The target is a RES domain-containing protein from Pseudomonadota.

Target sequence: MRVYRITAPAYVGRALSGEGAARFPGRWNSAGTRVAYTASSASLAILEMLVHVDRRAVPADRRLLTFEVPDDAIAALDKRPRGWDRLPYSAEVRRAGDAWVRGGASLALRVPSAVVRHEHNVLINPAHARFAEIRLLADEPLALDARLFECDD

Starting minibinder sequence: MSLEEKLKELVSSDFMASFYIDFPKGDKELMNEYIKEIKEYFGPEVNYEIIPKKDYLFVTVDK

Co-folded model of the target and the binder:
């Protein structure tokens, strides 16, 4: 399965480390739990970025990374925890992600996107024994259509 | 939005976020103070960039 992540050029080699999320938790992890967040499509990766970006502050030098994760290394989330799409992030959702990492059940976990409800993000456990099976397939300039940043003011 | 509020907003993102801080008079001393505070806030293990310009800073973080 192909998964996508946008990163700065300097961090391509550490794009899946999960250190940023361990320091500053995302939706599916608590502090101290390393999780790398990826999207199931390039368009979803862009939308997940854009919901938190100051439109004037997107640098032109971002990289779109494509990784291959073995299909048999990806588990599906059995049940959506309560508040999976809520802001602020739900403690139940963080606990579900933490338990998945701690249990070591799979290399990757497919989870619903709160940004595009019918699509999925893919969590990566960088401490999983199969982590080295993930391959970087592509590192490309992120091309954004300028109309995504137009302001009607 | 204050520097602390902007940094907290970046931290709430799952993926990548960015913003910038305006310095209308191009105050380089204040910009350098903010650069130090941002570096201390994120620490050495977070993937972030501070891109200084004449009168603003771009700040980005990867989670």
């Amino acid at each position: 399965m192909r998964v996508y992540r946008i990163t700065a050029p300097a961090y391509v080699g550490r794009a899946l480390s999960g250190e940023g999320a361990a320091r500053f938790p995302g939706r599916w992890n608590s502090a101290g739990t390393r999780v790398a967040y990826t999207a199931s499509s390039a368009s979803l990766a862009i939308l997940e970025m854009l919901v938190h970006v100051d439109r004037r502050a997107v640098p032109a030098d971002r990289r779109l990374l494509t990784f291959e994760v073995p299909d048999d290394a990806i588990a599906a989330l059995d049940k959506r925890p309560r508040g999976w799409d809520r802001l602020p992030y739900s403690a139940e959702v963080r606990r579900a992600g933490d338990a998945w990492v701690r249990g070591g059940a799979s290399l990757a976990l497919r989870v619903p996107s709160a940004v595009v409800r019918h699509e999925h993000n893919v969590l990566i456990n960088p401490a999983h024994a199969r982590f080295a099976e993930i391959r970087l397939l592509a590192d490309e300039p992120l091309a954004l259509d300028a109309r995504l940043f137009e302001c009607d003011d | 939005m204050s520097l602390e509020e902007k940094l907290k907003e970046l931290v709430s993102s799952d993926f990548m976020a960015s913003f910038y801080i305006d310095f209308p008079k191009g105050d380089k001393e204040l910009m350098n103070e903010y650069i130090k505070e941002i570096k201390e806030y994120f620490g050495p293990e977070v993937n972030y960039e501070i891109i200084p310009k004449k009168d603003y800073l771009f700040v980005t973080v990867d989670k």

All structures and binding effects described here are inferred by computation, not measured.

## Design 1: F42->L

Carrying F42->L, the binder is predicted to bind better than the starting design. In the binder's second helix, leucine rests against target F24 just as phenylalanine did. Elsewhere, binder M16 trades target R62 for V53, and binder N47 gains a hydrogen bond to the backbone of target R14. The smaller hydrophobic side chain may let its surroundings settle more comfortably. This design becomes the running best.

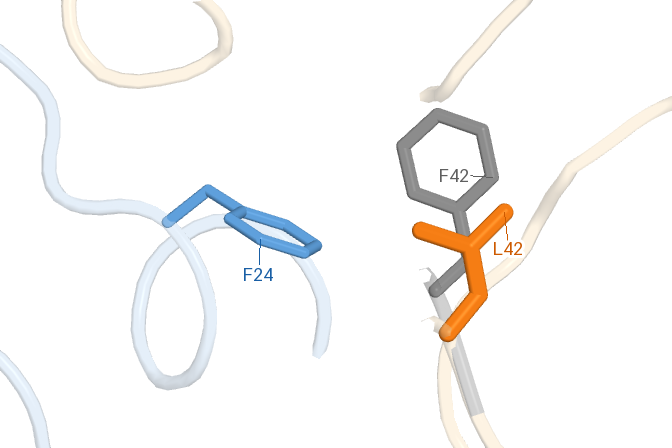
F42->L beside target F24, with the old side chain in gray, the new one in orange and target residues in blue. The close-ups each come from a single predicted structure, whose polar contacts are dashed; the text goes by what most predictions agree on, which may be fewer bonds.

## Design 2: F15->V

If F15->V is introduced, predicted binding weakens. From a binder loop, F15 reaches target Y37, T38, A39, E48 and N121, whereas valine reaches only E48. Both residues are hydrophobic, so the likely problem is size: a short, branched side chain cannot fill the space a ring occupies. F15 stays.

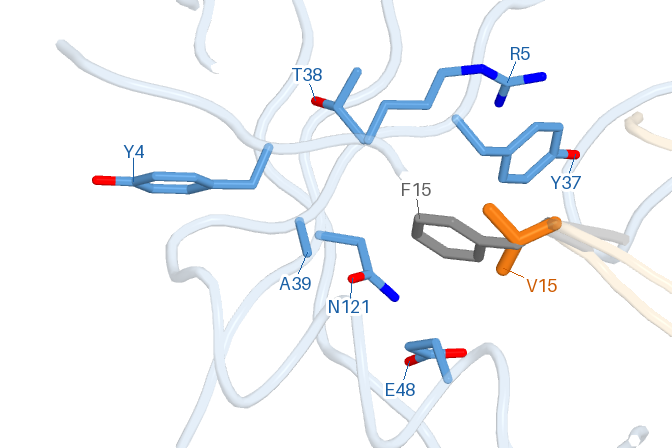
F15->V among target Y37, T38, A39, E48 and N121.

## Design 3: D14->N

With D14->N in place, the target is predicted to be engaged less well than by the running best. Asparagine preserves this loop residue's hydrogen bonds to target Y89 and the R27 backbone, and it removes a negative charge near target E48. However, it no longer nestles against R27. That loss may outweigh any relief from repulsion, and the swap is dropped.

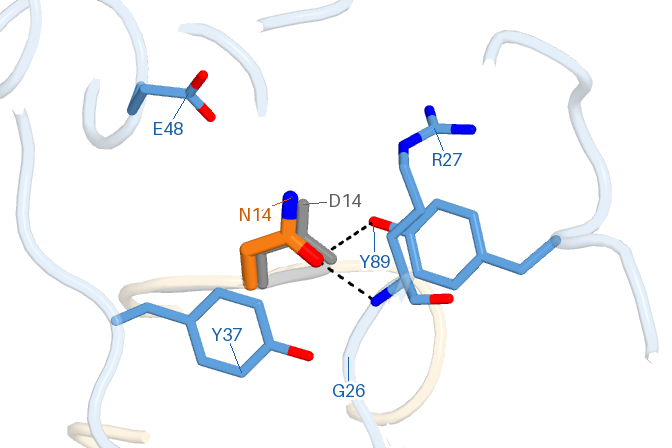
D14->N with target G26, R27, Y37, E48 and Y89.

## Design 4: F19->K

The prediction for F19->K reads: probably a better binder. In the binder's first strand, F19 has no stable contact with the target, and lysine only grazes target D54. Nearby, binder M16 picks up target T7 and R62, and binder A17 meets target H52, although binder D14 loses its hydrogen bond to target Y89.

A positive charge may suit the neighborhood of an aspartate, but so faint a contact does not establish the cause. K19 joins L42 in the running best.

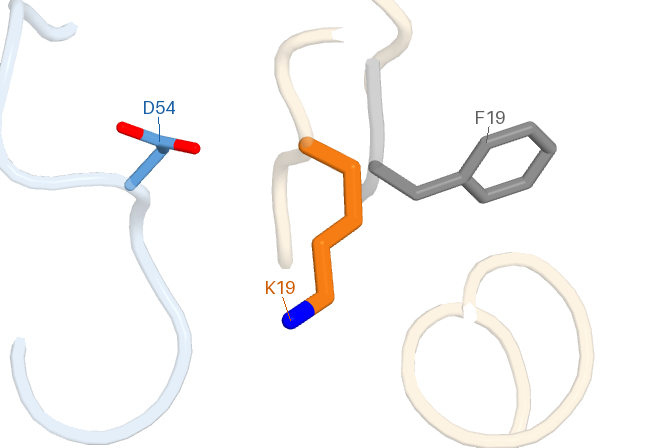
F19->K near target D54.

## Design 5: D14->F

Carrying D14->F, the binder falls behind the running best in modelled binding. The ring lies against target Y37, T38, E48 and N121, but the hydrogen bond to the target R27 backbone disappears. Meanwhile, binder F15 leaves target Y37, T38 and A39 for R5, I6 and A45. The new ring seems to displace its neighbor from a site that was already well occupied. The swap is discarded.

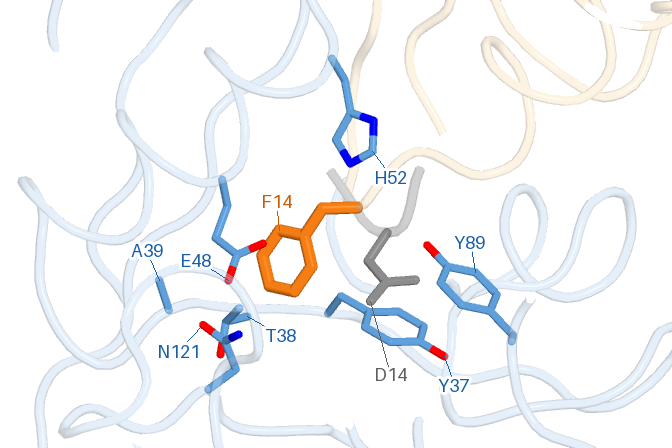
D14->F among target Y37, T38, E48 and N121.

## Design 6: M16->R

If M16->R is introduced, the computed verdict is a large loss of binding. Methionine extends from the binder loop to target I6, T7, M49 and R62. Arginine cannot be placed reliably, so its contacts are unknown. Plausibly, its charged tip is unwelcome between nonpolar side chains and the positive charge of target R62. M16 is retained.

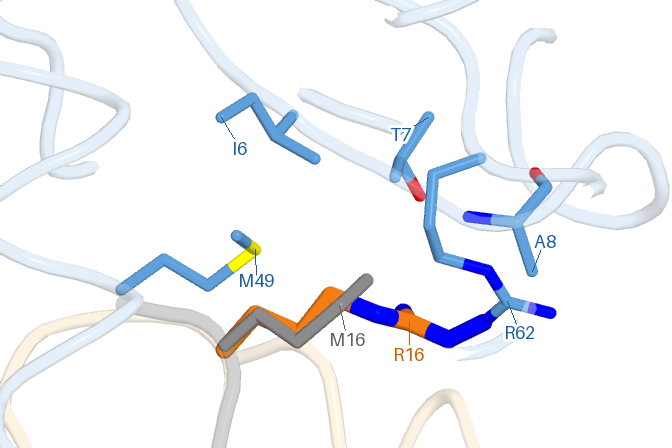
M16->R with target I6, T7, A8, M49 and R62.

## Design 7: D14->S

With D14->S in place, the binder is expected to hold the target more weakly than the running best does. Serine keeps both the hydrogen bond to the target R27 backbone and the contact with target Y37, so the contacts do not explain the decline. Aspartate's charge or extra length may matter in this setting, and D14 stays.

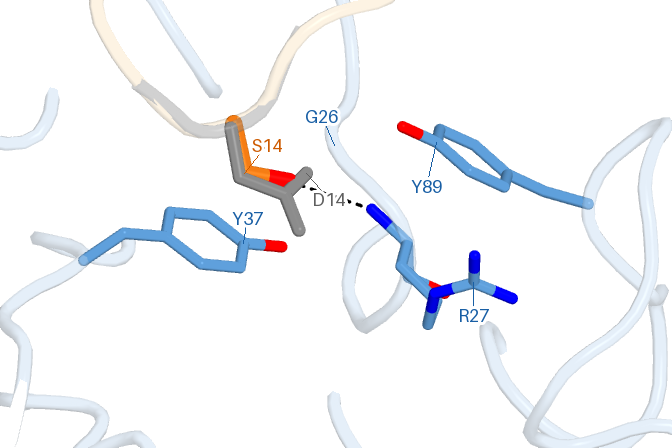
D14->S with target G26, R27, Y37 and Y89.

## Design 8: L42->F

For the reversal L42->F, the prediction is a probably weaker binder. In the running best, L42 makes a backbone hydrogen bond to target R23. Phenylalanine exchanges this for contact with target F24, while binder E45 loses its packing against target E19 and its backbone hydrogen bond with G20. The ring may hold this part of the binder in a less favorable position, in keeping with design 1. Leucine is kept.

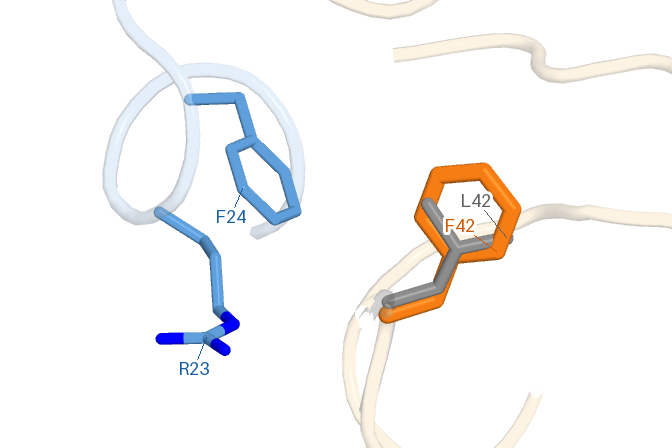
L42->F beside target R23 and F24.

## Design 9: S13->N

Carrying S13->N, the binder has lower predicted affinity than the running best. Either residue at this loop position touches target H52, and binder D14 even regains its hydrogen bond to target Y89. Farther away, binder E45 again loses its hold on target E19 and G20. The larger side chain may shift how the binder sits, though the local contacts offer no clear cause. S13 remains.

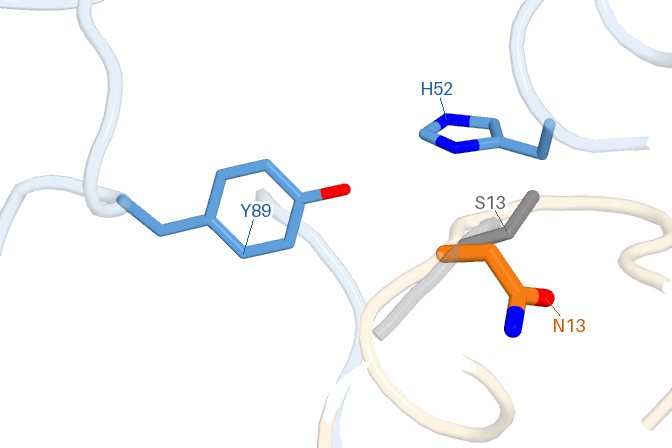
S13->N with target H52 and Y89.

## Design 10: Y20->A

If Y20->A is introduced, predicted binding improves. This first-strand position gives up tyrosine's packing against target D54 and its hydrogen bond to the A57 backbone. Alanine still touches target R56 and keeps the backbone hydrogen bond to D54.

Other binder residues now step in: S18 hydrogen-bonds to the backbone of target A57, and Y56 both leans on target R56 and hydrogen-bonds to its backbone. Removing a bulky side chain apparently makes room for its neighbors. A20 is carried forward with K19 and L42.

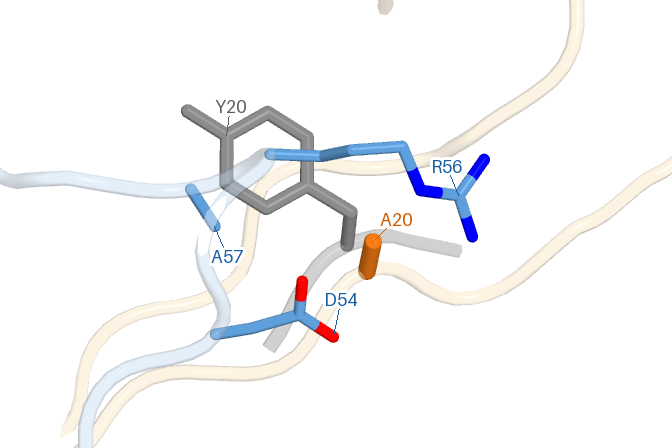
Y20->A beside target D54, R56 and A57.

## Design 11: D14->N

With D14->N placed in the new running best, the target is predicted to be engaged about equally well. Asparagine stays against target Y37 but loses the hydrogen bond to the R27 backbone, with no evident penalty. The same swap was unfavorable in design 3, before K19 and A20 arrived, which suggests that its cost depends on the rest of the binder. The running best keeps D14.

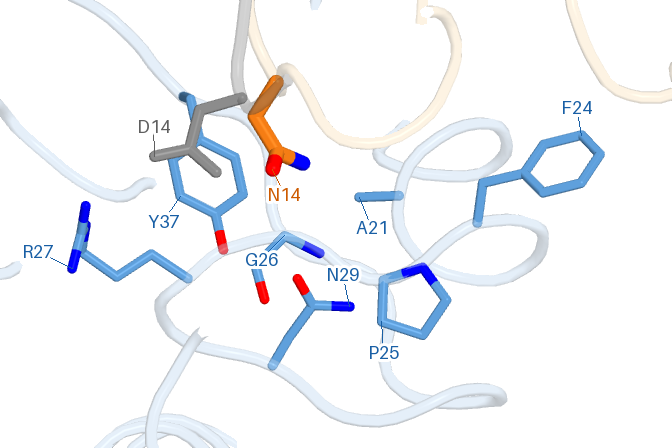
D14->N with target F24, P25, G26, R27 and Y37.

## Design 12: A20->H

The computed reading of A20->H is that it probably binds worse. Histidine adds hydrogen bonds to target D54 and R56. However, binder S18 loses its contacts with target A57, and binder D22 loses its salt bridge to target R56. As with tyrosine, a ring here seems to gain its own contacts at its neighbors' expense. Alanine stays.

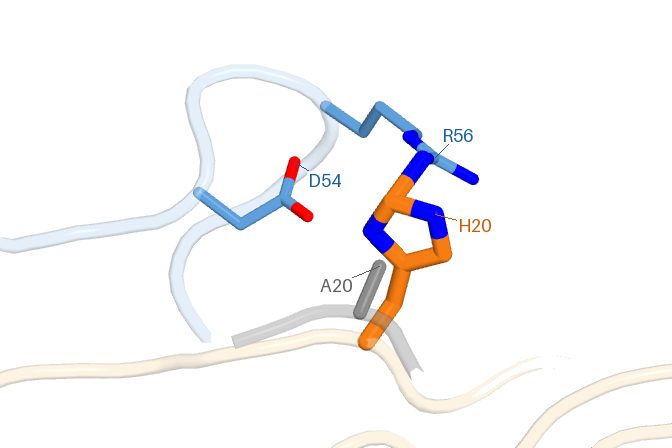
A20->H beside target D54 and R56.

## Design 13: F58->E

Carrying F58->E, the binder roughly matches the running best in predicted binding. In the third strand, F58 covers target A57, V58 and P59, while glutamate touches only A57. Binder K19, though, now forms a salt bridge with target D54, which may offset the lost hydrophobic contact. The swap is not adopted.

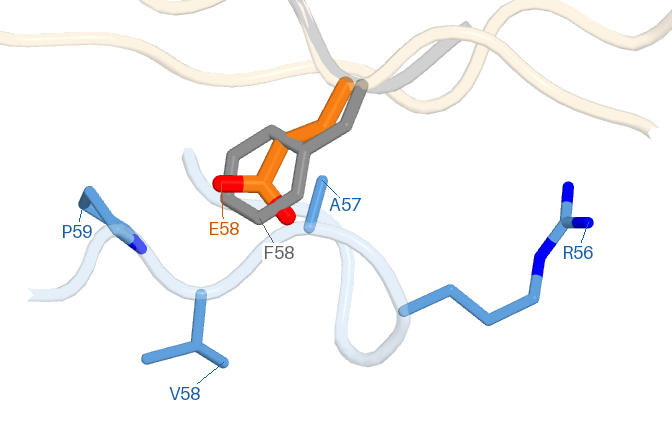
F58->E along target R56, A57, V58 and P59.

## Design 14: D62->H

If D62->H is introduced, modelled binding drops sharply. From the third strand, aspartate forms a salt bridge with target R5 and hydrogen bonds to T7 and the A8 backbone. Histidine still touches T7 and A8 but makes none of those bonds. It hydrogen-bonds to target R62 instead, while binder T60 loses its own bond to that residue. A compact, negatively charged group appears central to this polar network, and D62 is retained.

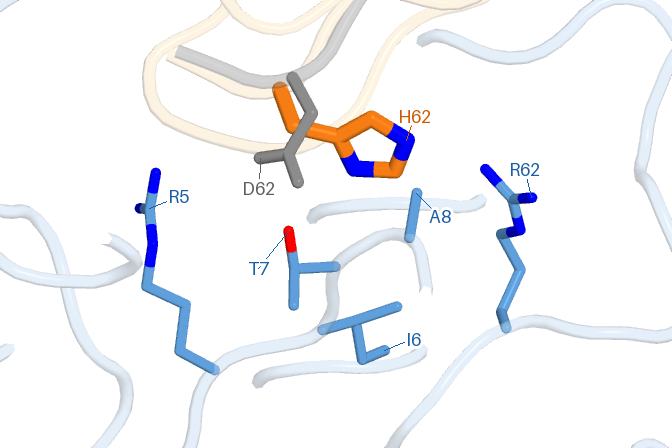
D62->H among target R5, I6, T7, A8 and R62.

## Design 15: L42->I

With L42->I in place, the binder is expected to engage the target about as well as the running best. Leucine by now only brushes target R23 and F24, and isoleucine does the same. Binder Y41 and E45 lose contacts with target R23 at no clear cost. The position seems to accept either medium-sized aliphatic residue, and L42 stays.

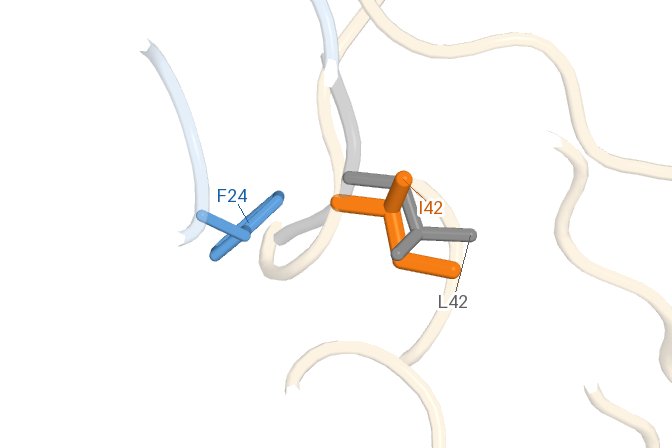
L42->I near target F24.

## Design 16: K19->Y

The prediction for K19->Y reads: probably a poorer binder. Both residues only skim target D54 and A57. Elsewhere, binder Y56 lets go of target R56, and binder D62 loses its hydrogen bond to the target A8 backbone. The direct contacts explain little, but lysine has now outperformed both phenylalanine and tyrosine, perhaps through attraction to target D54. The swap is dropped.

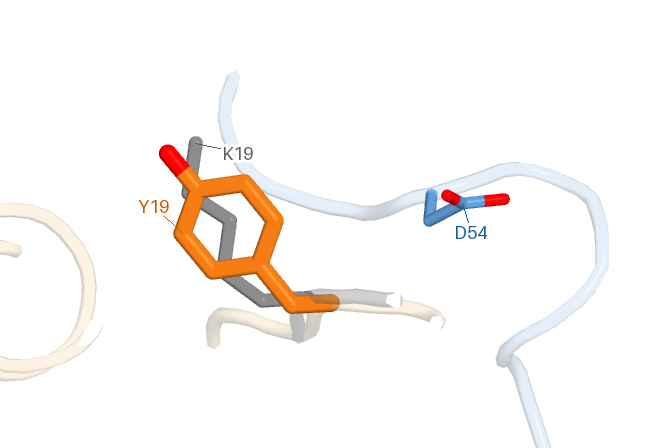
K19->Y near target D54.

## The best design and what the target wants

The best design overall is design 10, which combines F19->K, Y20->A and F42->L. It is predicted to bind far better than the starting design, and its interface is modelled with confidence.

Final sequence: MSLEEKLKELVSSDFMASKAIDFPKGDKELMNEYIKEIKEYLGPEVNYEIIPKKDYLFVTVDK

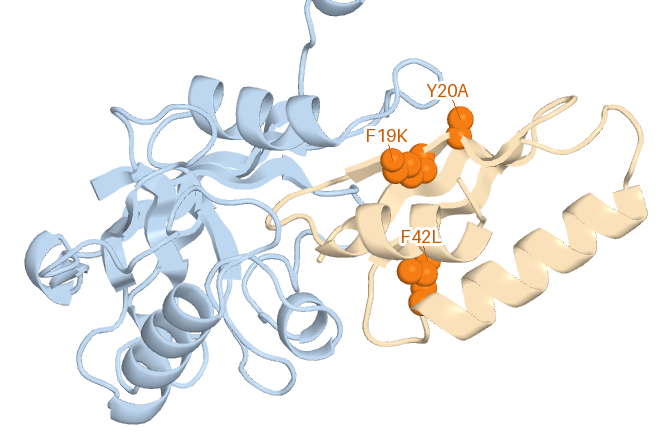
The whole final complex, with the target in pale blue, the binder in pale orange and the side chains changed by F19->K, Y20->A and F42->L as orange spheres.

The predictions favor a binder loop with large hydrophobic side chains: an aromatic F15 against target Y37, T38, E48 and N121, and a flexible, uncharged M16 against target I6, T7 and M49. They also strongly favor binder D62 as a polar anchor for target R5, T7 and A8. Within the loop, serine is preferred to asparagine at 13, and aspartate is the safest choice at 14, although asparagine matches it in the final background.

Along the binder's first strand, where S18 pairs its backbone with target H52 and D54, the predictions favor lysine at 19 and a small residue at 20. Binder position 42 suits leucine or isoleucine, and position 58 tolerates glutamate in place of phenylalanine.

The swaps most costly to predicted binding are arginine at binder position 16 and histidine at 62. Shrinking 15 to valine is also best avoided, as are aromatic rings at 14, 19, 20 and 42, even where the ring makes extra contacts of its own.